Designing a nanobody against a Micromonosporaceae glycosyltransferase

The target is a glycosyltransferase from Micromonosporaceae, possibly a single domain of it: RAPPAPPPAPAPPPPPPPPPPPPRPTTAKGDYALILGRINPGKGQDLGARLAQQVGVPLVLAGPVGPYHRPADLTAAGDEARQNPDVRFFLDEVAPHVDGDLVRWVGTVAGQERDDLLAGARATLFPLRWEEPGGTAVVESLALGTPVVATSRGCLPELIEHGRTGLLTKDEEELGELLLAASLLDPGECRREAAVRFTPAVMAREYVRLYDQVRRRVPARHLQPA

The starting nanobody, numbered sequentially like the target, is: QVQLQESGGGLVQAGGSLRLSCAASEHTFSTYNLGWFRQAPGKEREFVAAINWSGDFAYYADSVKGRFTISRDNAKRTQYLQMSSLKPEDTAVYYCAAVAGRRGALRADQYDYWGQGTQVTVSS

Modelled complex:
């Protein structure tokens, strides 16, 4: 683990940078949806898999199940793996939908493979069950030209412009239809909005805001959800 | 330059049906995402439906879902909005719209080409 860096200083006016190199997807858009992240109940991979099956949209699940980063590792682990609650969630609630055809679990991805998977998805799906403060995967998806389909929770309504860079709903049963509707969104607008809205200065302020919410402790009954 | 012309509007009783048509002047019609919007007096123009350039997917506003169907016939350079189970709340001027494929199609400000509108009036 690298030593902790001091928090960045309040930003002086930065020089206007040249435009960043456009994040150029090396992968053509495919017809699959992507859930990227650790597999657990809060991220809703079971819901996502069920709804993708309902509407016939291929779904890729990328991320670890507990300590298992590859499907073969989980298979080899046998019954002892079920001591981990996320493994139980996967085996009991997600795996019944993972048929290796329409819904596939590919394990953990990193580097260029991860970027290609994001860039090639018709949409990333965030079927979140509870409030989560992070938005890094959302920003990365948009920067790579991939619209976001999600339950309208946490910071997502602030990061996503409904009808332009993604589709948000308070009714999770609509997520399948919204995966289909993502074909009416423009990957170029996703990239453009990400380049404008998620500059280093904007991301630094968002990071500070999230840090302040955590520091004010639990329970956060007197704080607005953000 | 794409020119769009709506037709098929009129007066209809609640529960009735009506089909709107939108003819286009451009032979490259098949490369456009297409939409319908409506505007009631004193209200903002609102999204009704859109269909992608390939014709394989359509999306509807919640208020019309299950009652309206958008379709396209590229050979005739025409899109249609089939309206069923009409309600007085559907009374509005209906506009067809088009934008080049791969552009977004769910918001009015994304569309480059608009028809002049056709009045639909649903009596109770």
């Amino acid at each position: 683990r690298a030593p902790p860096a001091p928090p960045p200083a309040p930003a002086p006016p930065p020089p206007p940078p040249p435009p960043p190199p456009p994040p150029r997807p090396t992968t053509a858009k495919g017809d699959y949806a992507l859930i990227l992240g650790r597999i657990n109940p809060g991220k809703g991979q079971d819901l996502g898999a069920r709804l993708a099956q309902q509407v016939g949209v291929p779904l890729v699940l990328a991320g670890p199940v507990g300590p298992y980063h590859r499907p073969a590792d989980l298979t080899a682990a046998g019954d002892e793996a079920r001591q981990n609650p996320d493994v139980r969630f996967f085996l009991d609630e997600v795996a019944p939908h993972v048929d290796g055809d329409l819904v596939r679990w590919v394990g953990t991805v990193a580097g260029q493979e991860r970027d290609d998977l994001l860039a090639g998805a018709r949409a990333t799906l965030f079927p979140l069950r509870w409030e989560e403060p992070g938005g890094t995967a959302v920003v990365e998806s948009l920067a790579l030209g991939t619209p976001v389909v999600a339950t309208s929770r946490g910071c997502l309504p602030e990061l996503i412009e409904h009808g332009r860079t993604g589709l948000l709903t308070k009714d999770e049963e609509e997520l399948g239809e919204l995966l289909l509707a993502a074909s009416l969104l423009d990957p170029g607008e996703c990239r453009r909005e990400a380049a404008v809205r998620f500059t280093p200065a904007v991301m630094a302020r968002e990071y500070v805001r999230l840090y302040d919410q955590v520091r004010r402790r639990v329970p956060a009954r007197h704080l607005q959800p953000a | 330059q794409v020119q769009l012309q709506e037709s098929g509007g009129g007066l209809v009783q609640a529960g009735g049906s009506l089909r709107l048509s939108c003819a286009a002047s451009e032979h490259t019609f098949s490369t456009y995402n297409l939409g319908w919007f409506r505007q009631a007096p004193g209200k903002e123009r609102e999204f009704v439906a859109a269909i992608n350039w390939s014709g394989d997917f359509a999306y509807y506003a919640d208020s019309v879902k299950g009652r309206f169907t958008i379709s396209r016939d590229n050979a005739k350079r025409t899109q249609y909005l089939q309206m069923s189970s009409l309600k007085p709340e559907d009374t509005a001027v209906y506009y067809c719209a088009a934008v080049a494929g791969r552009r977004g199609a769910l918001r009015a400000d994304q569309y480059d080409y608009w028809g002049q509108g056709t009045q639909v009036t649903v009596s109770s």

All structures and effects described here are computed predictions, judged at the binding interface, and none has been measured.

The first mutant is p.Asp109Leu, in the nanobody's CDR3, where the aspartate forms a salt bridge with Arg164 in a target loop. The modelled interface deteriorates sharply, and the nanobody can no longer be placed reliably. Leucine is similar in size but uncharged, so the loss of the charge pair is the likely cause. The starting sequence remains the working design.

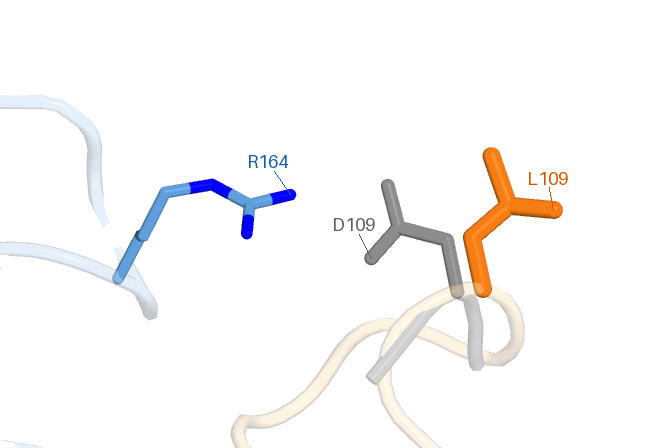
Mutation p.Asp109Leu is laid onto the earlier pose by target Arg164, with the old side chain gray, the new one orange and target residues blue. Dashes in these pictures mark polar contacts in a single prediction; only those that persist from model to model count as bonds in the text.

Next comes p.Ala105Thr + p.Arg107Leu, both in CDR3. Ala105 rests against target Leu184, and their backbones share a hydrogen bond. Arg107 forms a salt bridge with target Glu161, hydrogen-bonds to the His162 backbone and lies along Gly163 and Arg164, close to the latter's positive charge. The predicted effect is strongly negative. Thr105 keeps the backbone bond and adds another to the Leu184 backbone, but loses the packing, while nanobody Tyr59 now reaches Leu184. Leu107 retains only the contact with Gly163 and Arg164. This mutant alone cannot assign the blame, and it is dropped.

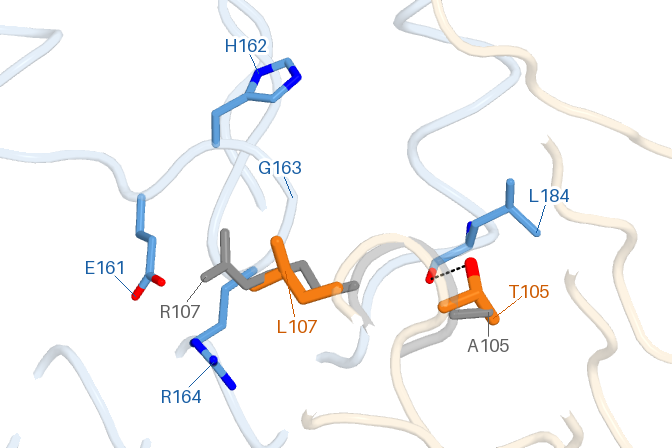
Mutations p.Ala105Thr + p.Arg107Leu are shown with target Glu161, His162, Gly163, Arg164 and Leu184.

In CDR2, p.Tyr59Val replaces a ring that lies across Glu177, Leu178 and Ala181 of a target helix. The interface deteriorates badly, with no dependable binding mode predicted. Valine is probably too short to cover this stretch of helix, and Tyr59 stays.

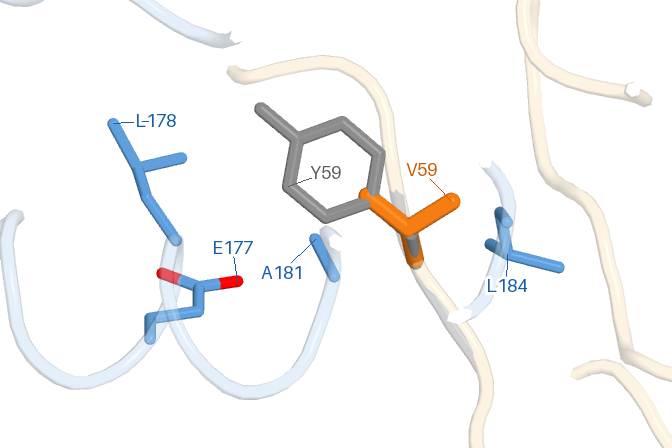
Mutation p.Tyr59Val is overlaid on the earlier pose beside target Glu177, Leu178, Ala181 and Leu184.

Now p.Arg107Leu is made alone, removing the arginine that spans the target loop from Glu161 to Arg164. The modelled interface improves, and this becomes the working design. Leucine still lies against Gly163 and Arg164, and relief from having like charges side by side plausibly outweighs the lost salt bridge and hydrogen bond. The result also points to Thr105 as the trouble in the earlier double mutant, despite its added hydrogen bond.

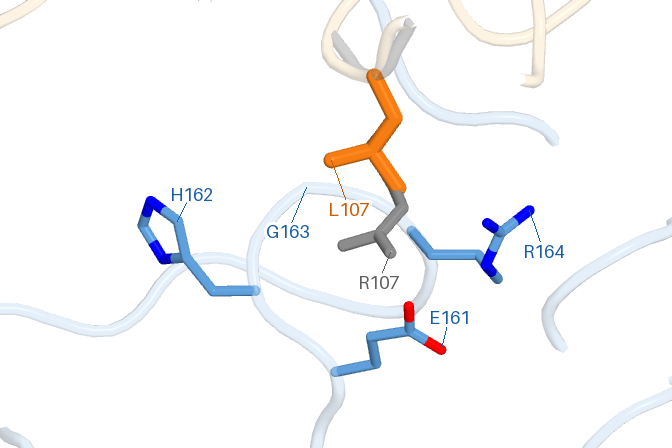
Mutation p.Arg107Leu is shown by target Glu161, His162, Gly163 and Arg164, with the old binder laid onto the new pose.

The mutation p.Asn52Met alters a CDR2 residue that only grazes target Leu184. The predicted effect is essentially neutral. Methionine settles against Ser183 and Leu184, and nanobody Leu106 picks up target Leu185, yet the added contact brings no clear benefit. The contacts do not explain why, and Asn52 is kept.

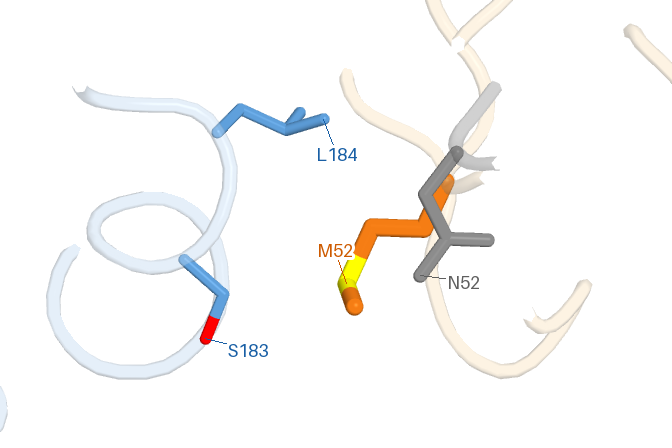
Mutation p.Asn52Met is shown next to target Ser183 and Leu184.

Two CDR3 positions change in p.Leu107Tyr + p.Gln110Glu. Leu107 sits on target Gly163 and Arg164, while Gln110 at this stage only skims those residues and Glu189. The predicted effect is heavily negative, and the complex has no trustworthy arrangement. Tyrosine may fit poorly against the loop, or the new glutamate may be repelled by Glu189. The two possibilities cannot be separated, and neither mutation is retained.

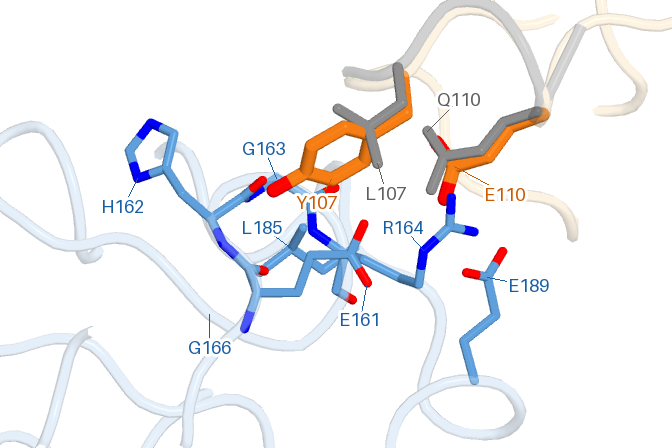
Mutations p.Leu107Tyr + p.Gln110Glu are placed on the earlier pose near target Glu161 to Arg164, Gly166, Leu185 and Glu189.

With p.Ala105Val, the change falls on the alanine that meets target Leu184 through both packing and a backbone hydrogen bond. The modelled interface deteriorates severely, leaving the nanobody's position uncertain. Valine has nearly the shape of threonine without its hydroxyl, so the shared problem appears to be bulk. Where two backbones come this close, there may be little room for a branched side chain. Alanine stays.

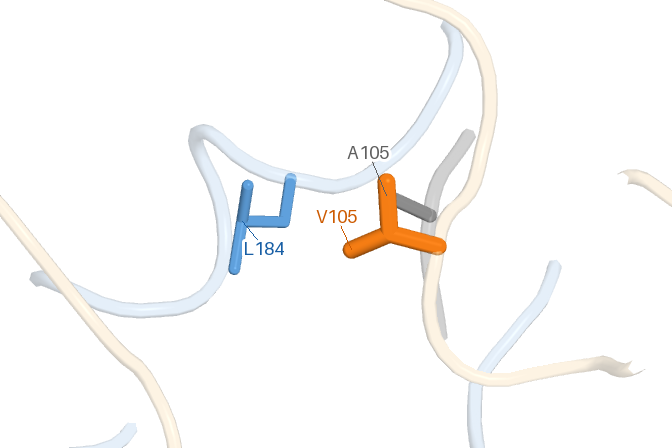
Mutation p.Ala105Val is superimposed on the earlier pose at target Leu184.

The mutant p.Leu106Ile + p.Leu107Pro changes neighbouring CDR3 leucines. Leu106 contacts target Gly163 and Leu184, and Leu107 contacts Gly163 and Arg164. The predicted effect is again strongly negative, with no credible docking. Isoleucine branches closer to the backbone than leucine, and proline restricts the backbone itself, so either could disturb the shape of CDR3. Both leucines remain in the working design.

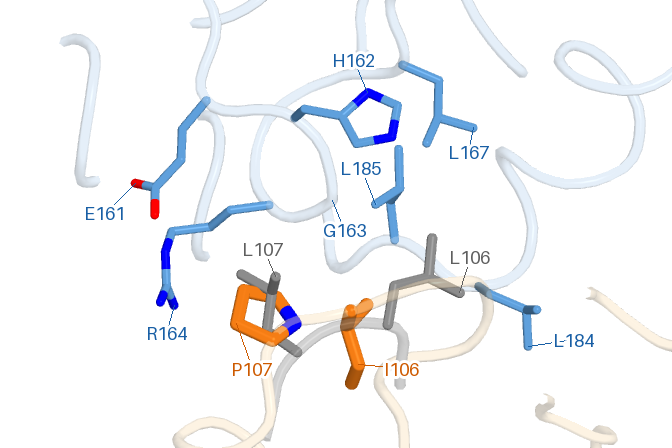
Mutations p.Leu106Ile + p.Leu107Pro are laid onto the earlier pose among target Glu161 to Arg164, Leu167, Leu184 and Leu185.

Also in CDR3, p.Gly104Trp replaces a glycine that lightly brushes target Leu184, Leu185, Asp186 and Glu189. The interface deteriorates greatly, and the prediction cannot settle on a placement. Light contact need not mean spare room: glycine may be what lets the loop approach so closely, or it may adopt a backbone shape that tryptophan resists. Gly104 is kept.

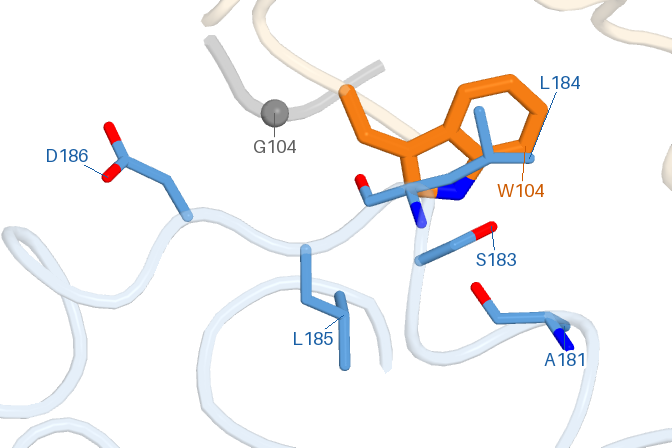
Mutation p.Gly104Trp is overlaid on the earlier pose near target Ala181 and Ser183 to Asp186.

The single mutation p.Gln110Tyr tests the glutamine lying at the fringe of target Gly163, Arg164 and Glu189. A large negative effect is predicted, and the binding mode becomes unreliable. A rigid ring may not fit where the slimmer, flexible amide does, although such faint original contacts offer little explanation. The glutamine stays.

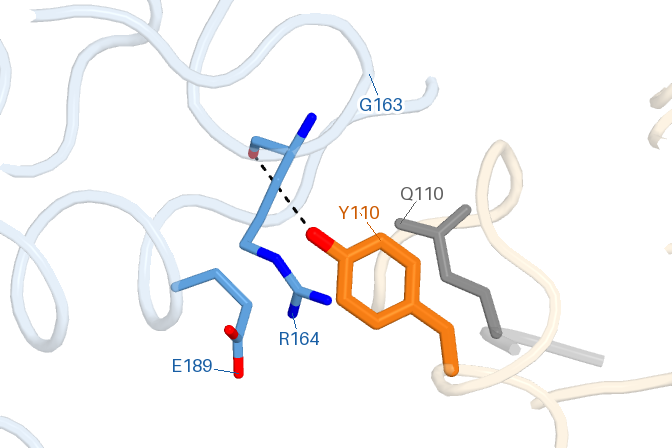
Mutation p.Gln110Tyr is shown with target Gly163, Arg164 and Glu189.

In p.Arg102Gly, CDR3 loses a long, charged side chain that makes only glancing contact with target Asp186. The predicted effect is positive, and the mutation joins Leu107 in the working design. Gly102 is just within reach of Leu185, Asp186 and Pro187, which hardly accounts for the gain. Perhaps the added backbone freedom helps CDR3 settle onto the target.

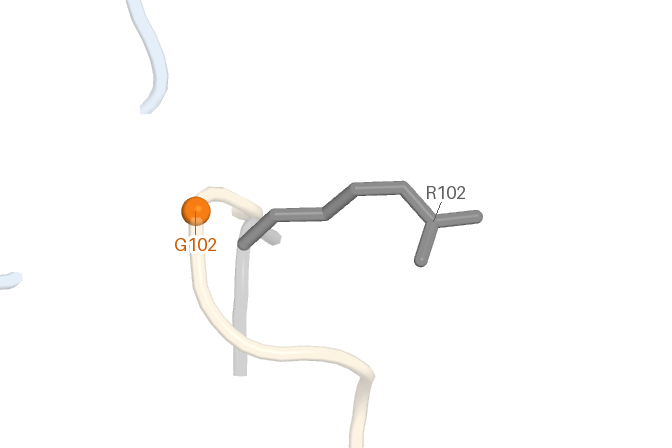
Mutation p.Arg102Gly is shown in close-up, with no target residue near enough to be drawn.

The mutation p.Asp109Asn returns to the salt bridge with target Arg164, keeping the side chain's shape while removing its charge. The modelled interface deteriorates. Asparagine still hydrogen-bonds to Arg164, but the nanobody shifts, and its Gln110 loses a hydrogen bond that it makes to target Glu189 in the working design. Together with the larger setback from leucine, this suggests that a polar group is only a partial substitute for the negative charge. Asp109 is retained.

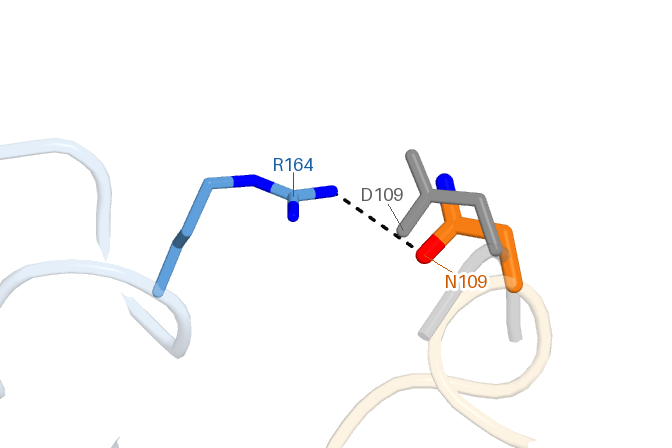
Mutation p.Asp109Asn is shown facing target Arg164.

Next, p.Ala105Trp puts a large aromatic group at the alanine that nestles against target Leu184 and bonds to its backbone. The predicted effect is severely negative, and no convincing complex emerges. Threonine, valine and tryptophan differ in chemistry but all exceed alanine in size, which supports the idea of a tight space. Ala105 remains.

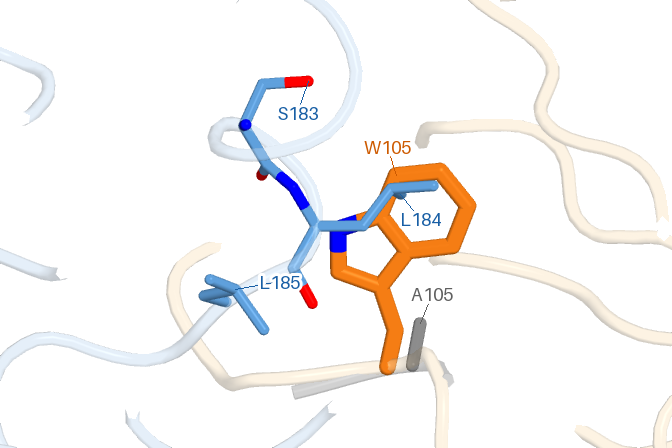
Mutation p.Ala105Trp is placed on the earlier pose beside target Ser183, Leu184 and Leu185.

The mutant p.Phe57Ile + p.Leu106Phe involves both CDR2 and CDR3. Phe57 covers Leu180, Ala181 and Leu184 on the target helix, while Leu106 touches Gly163 and Leu184. The modelled interface improves, and both mutations enter the working design. Ile57 keeps only Leu180, whereas Phe106 reaches Gly163, Leu167, Ala181, Leu184 and Leu185. Nanobody Gln110 also gains a hydrogen bond to the Gly163 backbone. The new ring appears to fill a hydrophobic patch between the target's loop, strand and helix, taking over surface that Phe57 gives up. Neither mutation is tested alone, so the credit belongs to the pair.

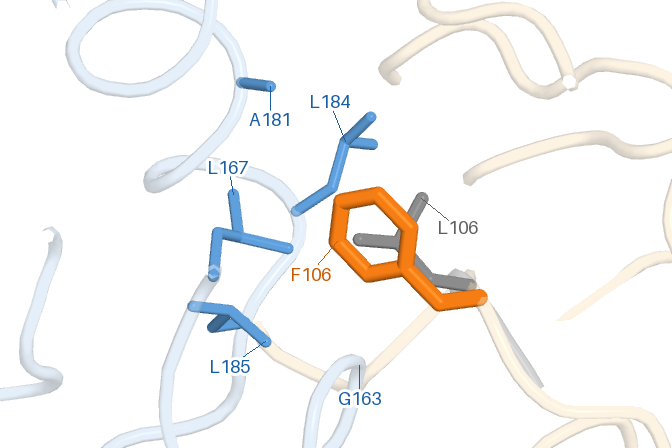
Mutation p.Leu106Phe is shown among target Gly163, Leu167, Ala181, Leu184 and Leu185.

The best design overall carries p.Phe57Ile + p.Arg102Gly + p.Leu106Phe + p.Leu107 in place of Arg107, and its confidently predicted interface is far better than the starting one. Its sequence is: QVQLQESGGGLVQAGGSLRLSCAASEHTFSTYNLGWFRQAPGKEREFVAAINWSGDIAYYADSVKGRFTISRDNAKRTQYLQMSSLKPEDTAVYYCAAVAGGRGAFLADQYDYWGQGTQVTVSS

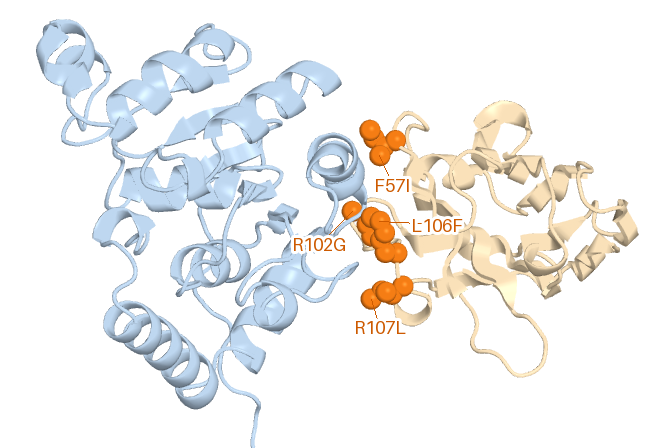
The whole final complex is shown with the target pale blue, the binder pale orange and the side chains that differ from the start as orange spheres.

Against this target, the predictions favor a hydrophobic centre around its Leu184. The nanobody needs a small residue at 105, where alanine allows both packing and a backbone hydrogen bond, and is best left with glycine at 104. Phe106, paired with Ile57, covers the surrounding nonpolar surface. Tyr59 lies along the target helix from Glu177 to Ala181, leucine is preferred to arginine at 107 beside the target's Gly163 and Arg164, and glycine is preferred to arginine at 102.

Around that centre, the predictions favor a negative charge at nanobody position 109 for target Arg164, and glutamine at 110, which hydrogen-bonds to the target's Gly163 backbone and Glu189. In the final model, nanobody Lys65 and Arg103 also form salt bridges with target Glu177 and Asp186, and nanobody Asp62 sits near the like-charged target Glu174, but these nanobody positions are untested. The changes to avoid are added bulk at 104, 105 or 110, a short side chain at 59 and loss of the charge at 109. Tyrosine and proline at 107 are suspect, though each is seen only alongside another mutation.